Client: The target is human BTB/POZ domain-containing protein 19 (BTBD19): MEPLGLVVHGKAEPFSAALRSLVNNPRYSDVCFVVGQERQEVFAHRCLLACRCNFFQRLLGTEPGPGVPSPVVLSTVPTEAFLAVLEFLYTNSVKLYRHSVLEVLTAAVEYGLEELRELCLQFVVKVLDVDLVCEALQVAVTFGLGQLQERCVAFIEAHSQEALRTRGFLELSAAALLPLLRSDKLCVDEAELVRAARSWARVGAAVLERPVAEVAAPVVKELRLALLAPAELSALEEQNRQEPLIPVEQIVEAWKCHALRRGDEARGAPCRRRRGTLPREHHRFLDLSFK

The starting nanobody, numbered sequentially, is: EVQLVESGGGLVQAGGSLRLFCAASGFTVSSNYMAWLRQAPGKRREWVALIYSGGSTDYADSVKDRFTISRDNAKNTVSLQMNSLKPEDTAIYFCAKRGYSFKYGTYDYWGQGTQVTVSS

Here is the predicted structure of the unmutated complex.
């Protein structure tokens, strides 16, 4: 019986190591990138990039220009993340690290590298902790990564007090903060959540050079002021006079809930307790309003 | 005004230890991500260690289990304990602060660096 032919395989590691040796290696290179804010030169090989990635196929074209090619500027990607992308394209593998995985994920999304994107997502979930979760949430919201967003929200719901005190929390966009403020599962009392929102708005105000109230405007309606006791509302009014955060109308609605002994039925959410809401005497009136 | 001043570099024999310090002013180290990077002669600057605002840490593979990043919030300093030093650890070591941004891996302030030389 005549053989039909057999596919045989060499050892994968020596093959991968040879290609890895070409990453950022001017030897045989035919394109140079200027990468990141540090403007780091990175040497690469067009055939490997174009055959593995449609983004680079379109960016580089099918032919080099005449003479010495001009460097290609990629100012928005950090060098470490770009080198990780190159290693993946050259060897179909890359080592991921907690400190840079979100940058690699961002590059994978922007360059249309779906397999690398999924591998980065799996790694982010595996290494998710209180120090990473808010930054991961921000990336998930920015790129519409629904599964990662759900995982980050669930993690923050389980570790609410720790997460709210992180630098990553203070750096969230309003769009990323909204899913958190809408959650009934946060394990934090509403008085503390108001304080966290003020801290968040202060950082945004300082960075964006805008008033605190203007930074907070997209998110403050999600604060459930009816859950605060009268003394807490009074303290909030005093703080709001000195540093406006919350529109007076919203504070007035909370006082109306106390005065009328009922929740805000028009919104459905403003009086609903969260997992971490500490009990207050007036909350029994709010429960009656849930009908 | 943000300033970062490194100290503690020097000459040490292989297998020895050294502790680097970074004095920060103009911001609070505990509210920021702080890092150590190094640049060996003729090589690119590479990341060595990171301490997050919440206190967790990450290390480059080449230094893991030998180096320890820590901070003293009362003194507003960051330090790098370097044990079991090797000649390949010879470099200028930089302390860096991560800026406010959704762009990870960006450092907005750097120290001048401190030289560490490990003799064989």
């Amino acid at each position: 019986m005549e053989p039909l032919g057999l596919v045989v395989h060499g050892k994968a590691e020596p093959f991968s190591a040879a290609l890895r040796s070409l990453v950022n290696n001017p030897r045989y290179s035919d394109v140079c990138f200027v990468v990141g804010q540090e403007r780091q030169e990175v040497f690469a090989h067009r055939c490997l990039l174009a055959c593995r990635c449609n983004f680079f196929q379109r960016l580089l074209g099918t032919e080099p220009g005449p003479g010495v090619p001009s460097p290609v500027v990629l100012s928005t990607v950090p060098t470490e993340a770009f080198l990780a992308v190159l290693e993946f394209l050259y060897t179909n593998s890359v080592k991921l690290y907690r400190h840079s995985v979100l940058e690699v994920l961002t590059a994978a999304v922007e360059y249309g590298l779906e397999e690398l994107r999924e591998l980065c997502l799996q790694f982010v979930v595996k290494v998710l902790d209180v120090d990473l979760v808010c930054e991961a949430l921000q990336v998930a919201v920015t790129f519409g990564l629904g599964q990662l967003q759900e995982r980050c929200v669930a993690f923050i719901e389980a570790h609410s007090q720790e997460a709210l005190r992180t630098r990553g929390f203070l750096e969230l966009s309003a769009a990323a903060l909204l899913p958190l403020l809408r959650s009934d599962k946060l394990c934090v009392d509403e008085a503390e959540l108001v304080r966290a929102a003020r801290s968040w708005a202060r950082v945004g105000a300082a960075v964006l050079e805008r008033p605190v109230a203007e930074v907070a405007a997209p998110v403050v309606k999600e604060l459930r002021l009816a859950l605060l006791a009268p003394a807490e509302l009074s303290a909030l009014e005093e703080q709001n006079r000195q540093e406006p955060l919350i529109p007076v109308e919203q504070i007035v609605e909370a006082w109306k809930c106390h005065a009328l002994r009922r929740g805000d039925e028009a919104r459905g959410a403003p009086c609903r307790r969260r997992r971490g809401t500490l009990p207050r005497e007036h909350h029994r009136f709010l429960d009656l309003s849930f009908k | 005004e943000v300033q970062l001043v490194e100290s503690g570099g020097g000459l040490v024999q292989a297998g020895g230890s050294l502790r680097l310090f970074c004095a920060a002013s103009g911001f609070t180290v505990s509210s920021n991500y702080m890092a150590w990077l190094r640049q060996a002669p003729g090589k690119r600057r590479e990341w060595v260690a990171l301490i997050y605002s919440g206190g967790s840490t990450d290390y480059a593979d080449s230094v893991k289990d030998r180096f320890t990043i820590s901070r003293d919030n009362a003194k507003n300093t960051v330090s790098l304990q370097m044990n079991s030093l090797k000649p390949e650890d010879t470099a200028i070591y930089f302390c860096a602060k991560r800026g406010y941004s959704f762009k990870y891996g960006t450092y907005d302030y750097w120290g001048q660096g401190t030289q560490v030389t490990v003799s064989s």

Consultant: All structures and outcomes here are computed predictions, untested by experiment.

Client: Should I expect Ser31→Asp, Lys103→Arg and Tyr109→His in the binder to boost binding? Ser31 in CDR1 grazes target Arg167; the other two, in CDR3, make no lasting contact.

Consultant: No, expect little change, so the start remains the running best. Arg103 forms a salt bridge with target Glu110 and contacts target Glu103 and Thr142, but binder Tyr104 loses its packing. The gains and losses may cancel.

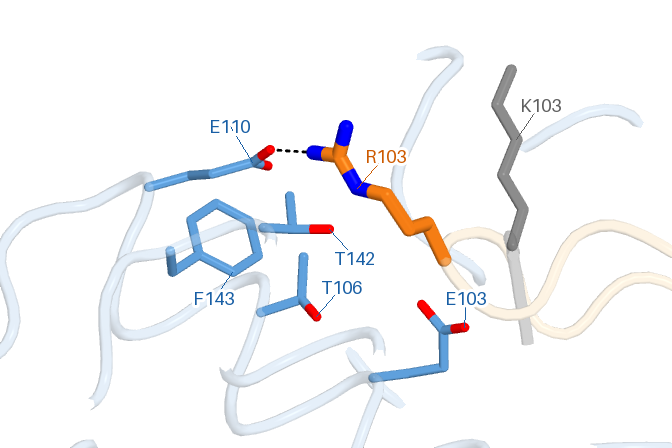
Lys103→Arg, with the old side chain gray, the new one orange and target residues, including Glu103, Glu110 and Thr142, blue. Dashes in these pictures mark polar contacts in a single prediction; the text goes by what most predictions agree on, which may be fewer bonds.

Client: What verdict would you give Ser56→Asp, Thr57→Asp and Tyr104→Arg? In CDR2, Ser56 hydrogen-bonds to target Arg98 and Asp131, and Thr57's backbone to that same arginine. Tyr104 rests on target Leu102 and Glu103.

Consultant: Unfavourable; predicted binding falls sharply. No reliable pose emerges, so contacts cannot explain it, though added negative charge near target Asp131 is one suspect.

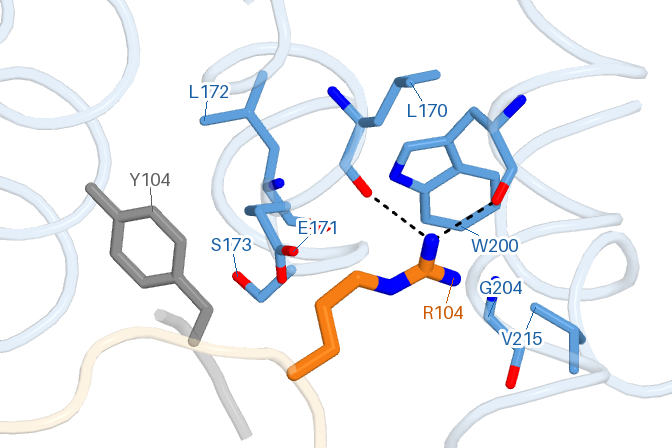
Tyr104→Arg near target Leu170, Glu171 and Trp200, with the old binder overlaid on the new pose.

Client: Would Ser101→Asn, Lys103→Arg and Tyr109→His hurt the binder's grip? Of the old residues, only Ser101 reaches the target, brushing its Glu171.

Consultant: No, the predicted grip improves, and this becomes the running best. Asn101's backbone hydrogen-bonds to target Glu171. Arg103 now forms a salt bridge with target Glu103, lies against target Pro78 and bonds to the backbone of target Thr76. Both may anchor CDR3, though no replacement is isolated.

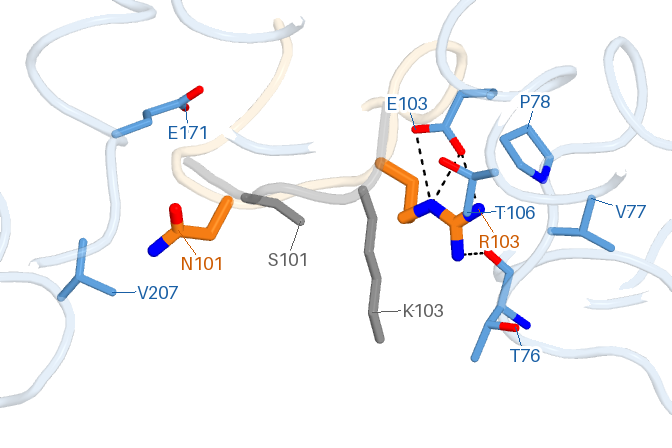
Lys103→Arg and Ser101→Asn with target Thr76, Pro78, Glu103 and Glu171.

Client: Following Asn101→Ser and Phe102→Trp, how does the binder compare with the running best? Asn101 has that backbone bond, and Phe102 skims target Gln37.

Consultant: It probably binds worse, by the predictions, and is dropped. Ser101 keeps the bond and Trp102 meets target Gln138 and Val139, so the contacts offer no clear reason.

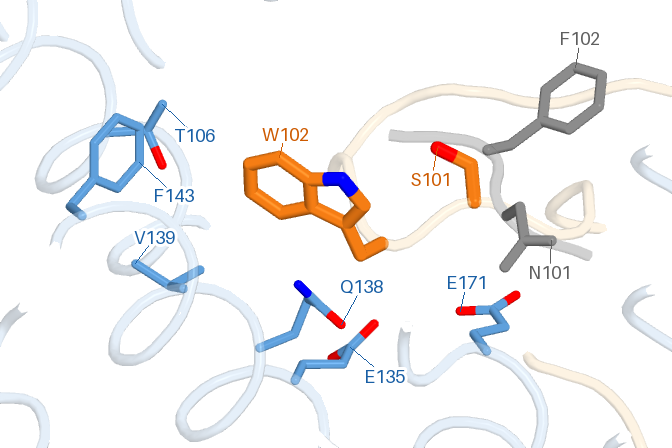
Phe102→Trp and Asn101→Ser near target Gln138, Val139 and Glu171, with the old binder overlaid on the new pose.

Client: Should I expect a boost from Arg103→Val alone? The arginine engages target Thr76, Pro78 and Glu103.

Consultant: No, expect a probable decline; arginine stays. Valine settles against target Thr106 and Phe143, but that hydrophobic contact seems not to repay the lost salt bridge and hydrogen bond.

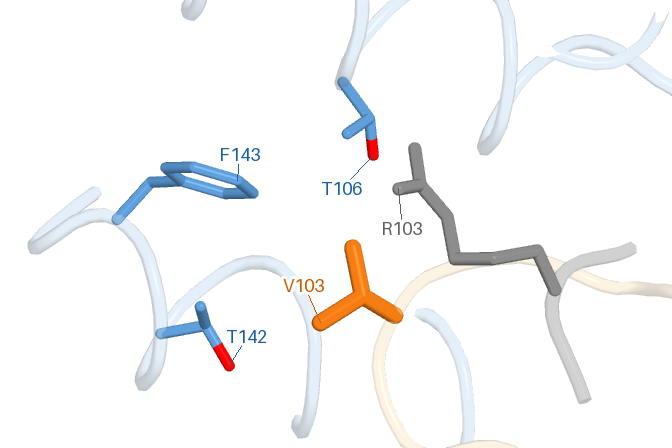
Arg103→Val near target Thr106, Thr142 and Phe143, with the old binder overlaid on the new pose.

Client: What is your verdict on Asn101→Tyr with Phe102→Ser? The old pair offers the backbone bond to target Glu171 and a faint touch on target Gln37.

Consultant: Favourable; predicted binding goes up, and both are carried forward. Tyr101 keeps the bond and lays its ring against target Glu171, Val203 and Val207, while Ser102 has no stable partner. Covering those hydrophobic valines is a plausible cause, though removing Phe102 may also matter.

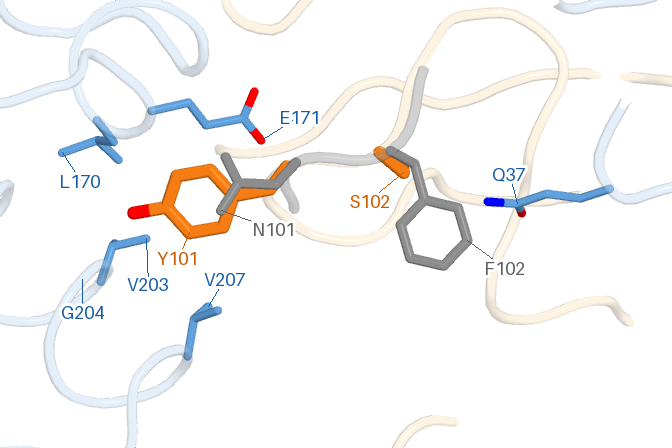
Asn101→Tyr and Phe102→Ser with target Gln37, Glu171, Val203 and Val207.

Client: Would Ser31→Asp with Tyr107→Phe hurt the grip? Ser31 just reaches target Arg167, and Tyr107 in CDR3 has no regular contact.

Consultant: Yes, it is predicted to weaken binding, so neither is kept. Neither new residue gains a contact. Binder Gly55 loses a hydrogen bond to target Asp131, and binder Tyr104 one to target Glu80, suggesting an indirect effect.

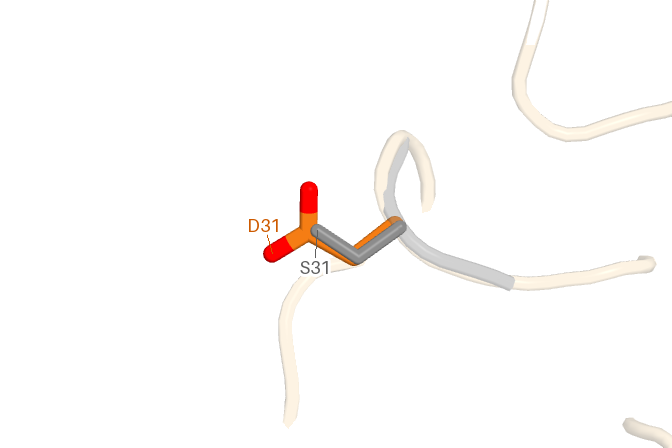
Ser31→Asp, with no target residue near enough to draw.

Client: Following Ser31→Asp and Ser102→His, how does binding compare? Ser31 grazes target Arg167, and Ser102 has no settled partner.

Consultant: Modelled binding is comparable, and the running best stands. Asp31 still only grazes the arginine and His102 finds no partner, which may be why so little changes.

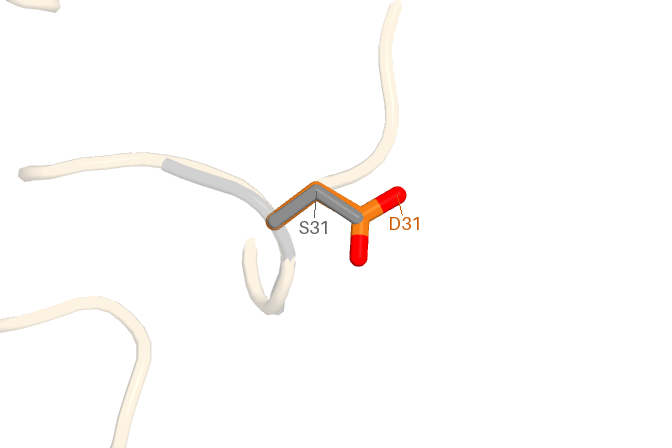
Ser31→Asp, without any target residue in drawing range.

Client: Should I expect Asn32→Asp, Ser53→His and Tyr100→Arg to boost binding? The old residues, one per CDR, all contact target Arg167; Tyr100 also leans on target Glu171 and Val203.

Consultant: No, expect a steep decline; none is kept. Salt bridges form from Asp32 to target Arg167 and from Arg100 to target Glu171, and His53 meets target Thr166 and Arg167. But binder Arg100 and Arg98 both lie near the positive target Arg167, so repulsion may outweigh those gains.

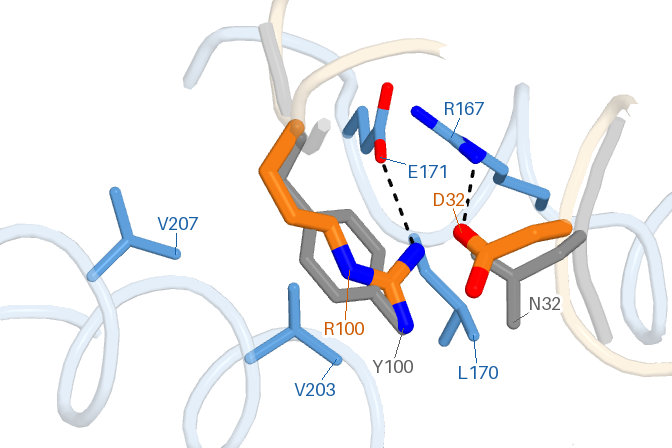
Tyr100→Arg and Asn32→Asp with target Arg167, Glu171 and Val203.

Client: What verdict would you give Ser31→Asp with Tyr104→Phe? Ser31 brushes target Arg167. Tyr104 now sits against target Glu80, His99 and Ser100, hydrogen-bonding to the first two.

Consultant: Neutral; predicted binding is flat, and the running best is unchanged. Phe104 loses both bonds but stays against target His99 and Ser100, suggesting the ring matters more than the hydroxyl.

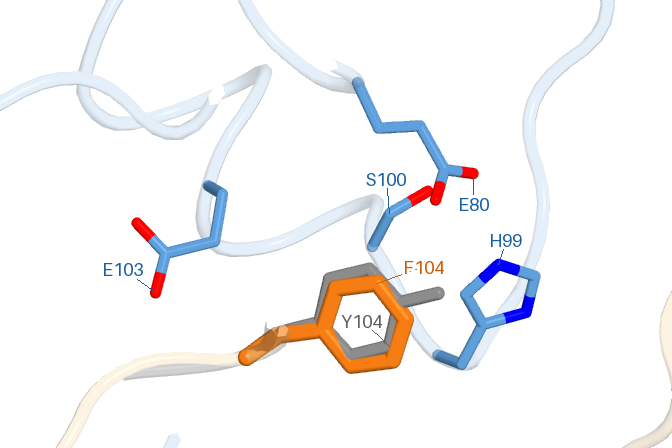
Tyr104→Phe with target Glu80, His99, Ser100 and Glu103.

Client: Would Ser31→Asp, Tyr101→Phe and Tyr104→Trp hurt the grip? Ser31 and Tyr104 sit as just described, and Tyr101 covers target Glu171, Val203 and Val207.

Consultant: No, predicted binding improves, and all three enter the running best. Asp31 stays marginal and Phe101 keeps the tyrosine's contacts. Trp104 spans target Glu80, His99 and Glu103, hydrogen-bonding to the histidine's backbone and, through its own backbone, to target Glu103. The larger ring may fit better, but the credit cannot be separated.

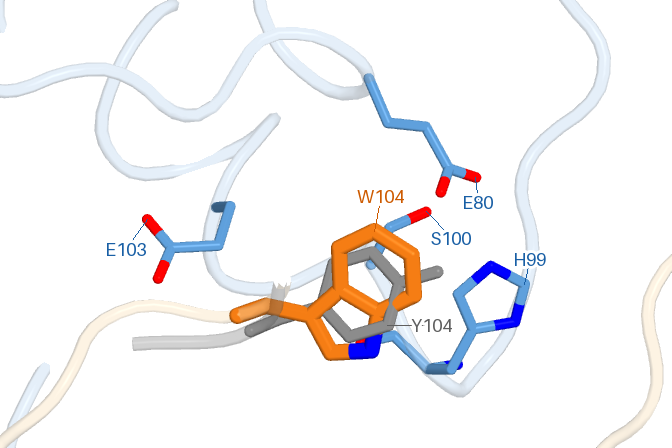
Tyr104→Trp with target Glu80, His99, Ser100 and Glu103.

Client: Following Arg98→Tyr and Tyr100→Leu in CDR3, how does the binder compare? Its Arg98 has a salt bridge to target Glu135 and a backbone bond to target Arg167. Tyr100 touches target Arg167, Glu171 and Val203.

Consultant: It is predicted to bind worse than the running best, which stays. Tyr98 retains only the backbone bond, and Leu100 falls short of target Val203. Either the lost charge pair or the reduced packing could be responsible.

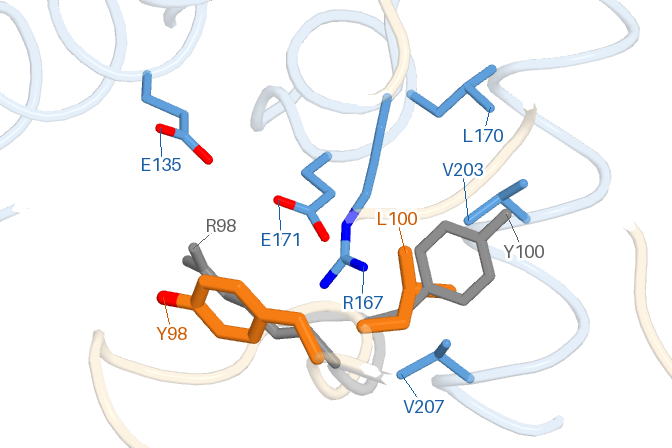
Tyr100→Leu and Arg98→Tyr with target Glu135, Arg167, Glu171 and Val203.

Client: Should I expect a boost from Asp58→His and Phe101→Met? Asp58 in CDR2 forms a salt bridge with target Arg98 and touches target His99; Phe101 covers target Glu171, Val203 and Val207.

Consultant: No, expect a large drop, so both are discarded. The pose is too uncertain to read contacts from. Removing a salt bridge and an aromatic ring together may loosen two anchors at once.

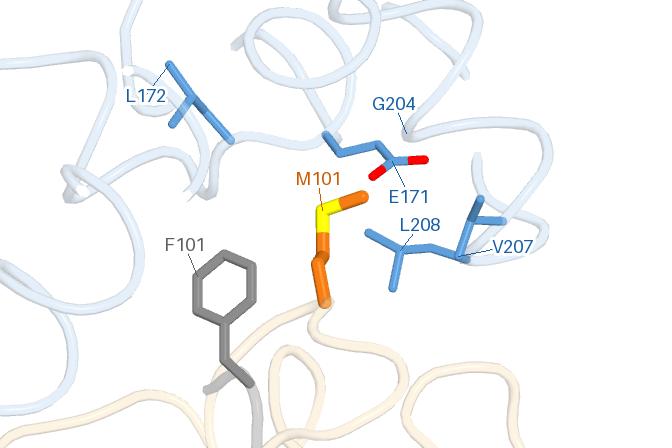
Phe101→Met near target Glu171, Val207 and Leu208, with the old binder overlaid on the new pose.

Client: What is your verdict on Phe101→Tyr, Trp104→Tyr and Gly105→Asn? Phe101 covers that same patch, Trp104 spans target Glu80, His99 and Glu103, and Gly105 has no persistent contact.

Consultant: Unfavourable; computed binding goes down, and none is kept. Both tyrosines preserve the packing, but Tyr104 trades tryptophan's two hydrogen bonds for one to target Glu80, and binder Asp61 loses its salt bridge to target Lys95. Asn105 finds no partner and might restrict the loop. Any of these could contribute.

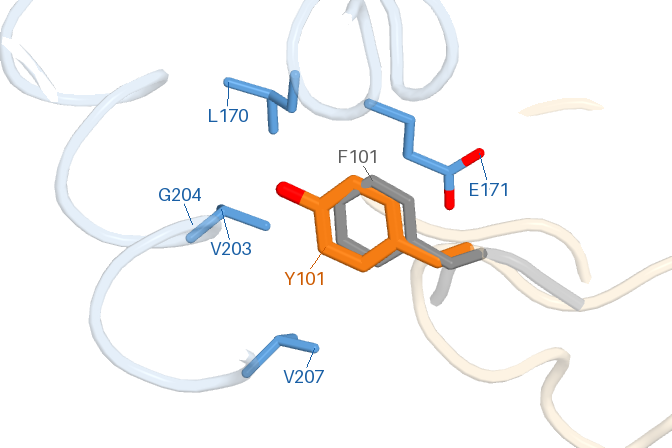
Phe101→Tyr with target Glu171, Val203, Gly204 and Val207.

Client: Which design comes out best overall?

Consultant: The one carrying Ser31→Asp, Ser101→Phe, Phe102→Ser, Lys103→Arg, Tyr104→Trp and Tyr109→His, predicted to bind far better than the start: EVQLVESGGGLVQAGGSLRLFCAASGFTVSDNYMAWLRQAPGKRREWVALIYSGGSTDYADSVKDRFTISRDNAKNTVSLQMNSLKPEDTAIYFCAKRGYFSRWGTYDHWGQGTQVTVSS

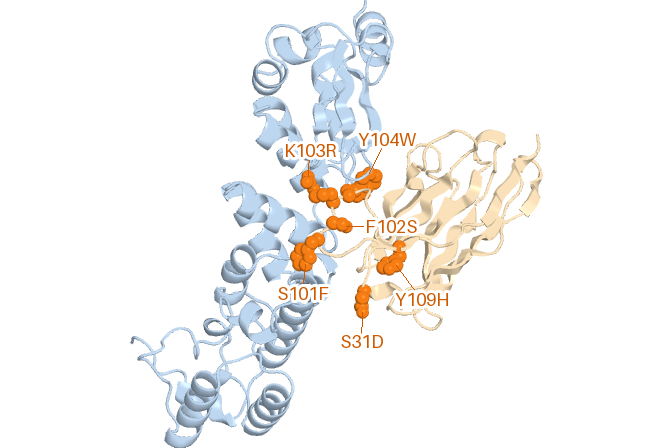
The final complex, with the target pale blue, the binder pale orange and side chains that differ from the start as orange spheres.

Client: What does this target want from a binder?

Consultant: The predictions favour a CDR3 combining aromatic rings with well-placed arginines. Binder Tyr100 and a phenylalanine or tyrosine at 101 cover the helical patch around target Glu171, Val203 and Val207, while tryptophan at 104 lies against target His99. Binder Arg98 pairs with target Glu135, and binder Arg103 with target Glu103.

They also favour keeping CDR2's small residues at 54 to 57 and its Asp58, which hold target Arg98 and Asp131. Binder Tyr33, Trp47 and Asp61 add contacts, though no variant tests them, while positions 31, 102 and 109 contribute little directly.

Judging from variants with several replacements, avoid acidic residues near target Asp131, extra positive charge near target Arg167, and giving up established salt bridges or aromatic packing.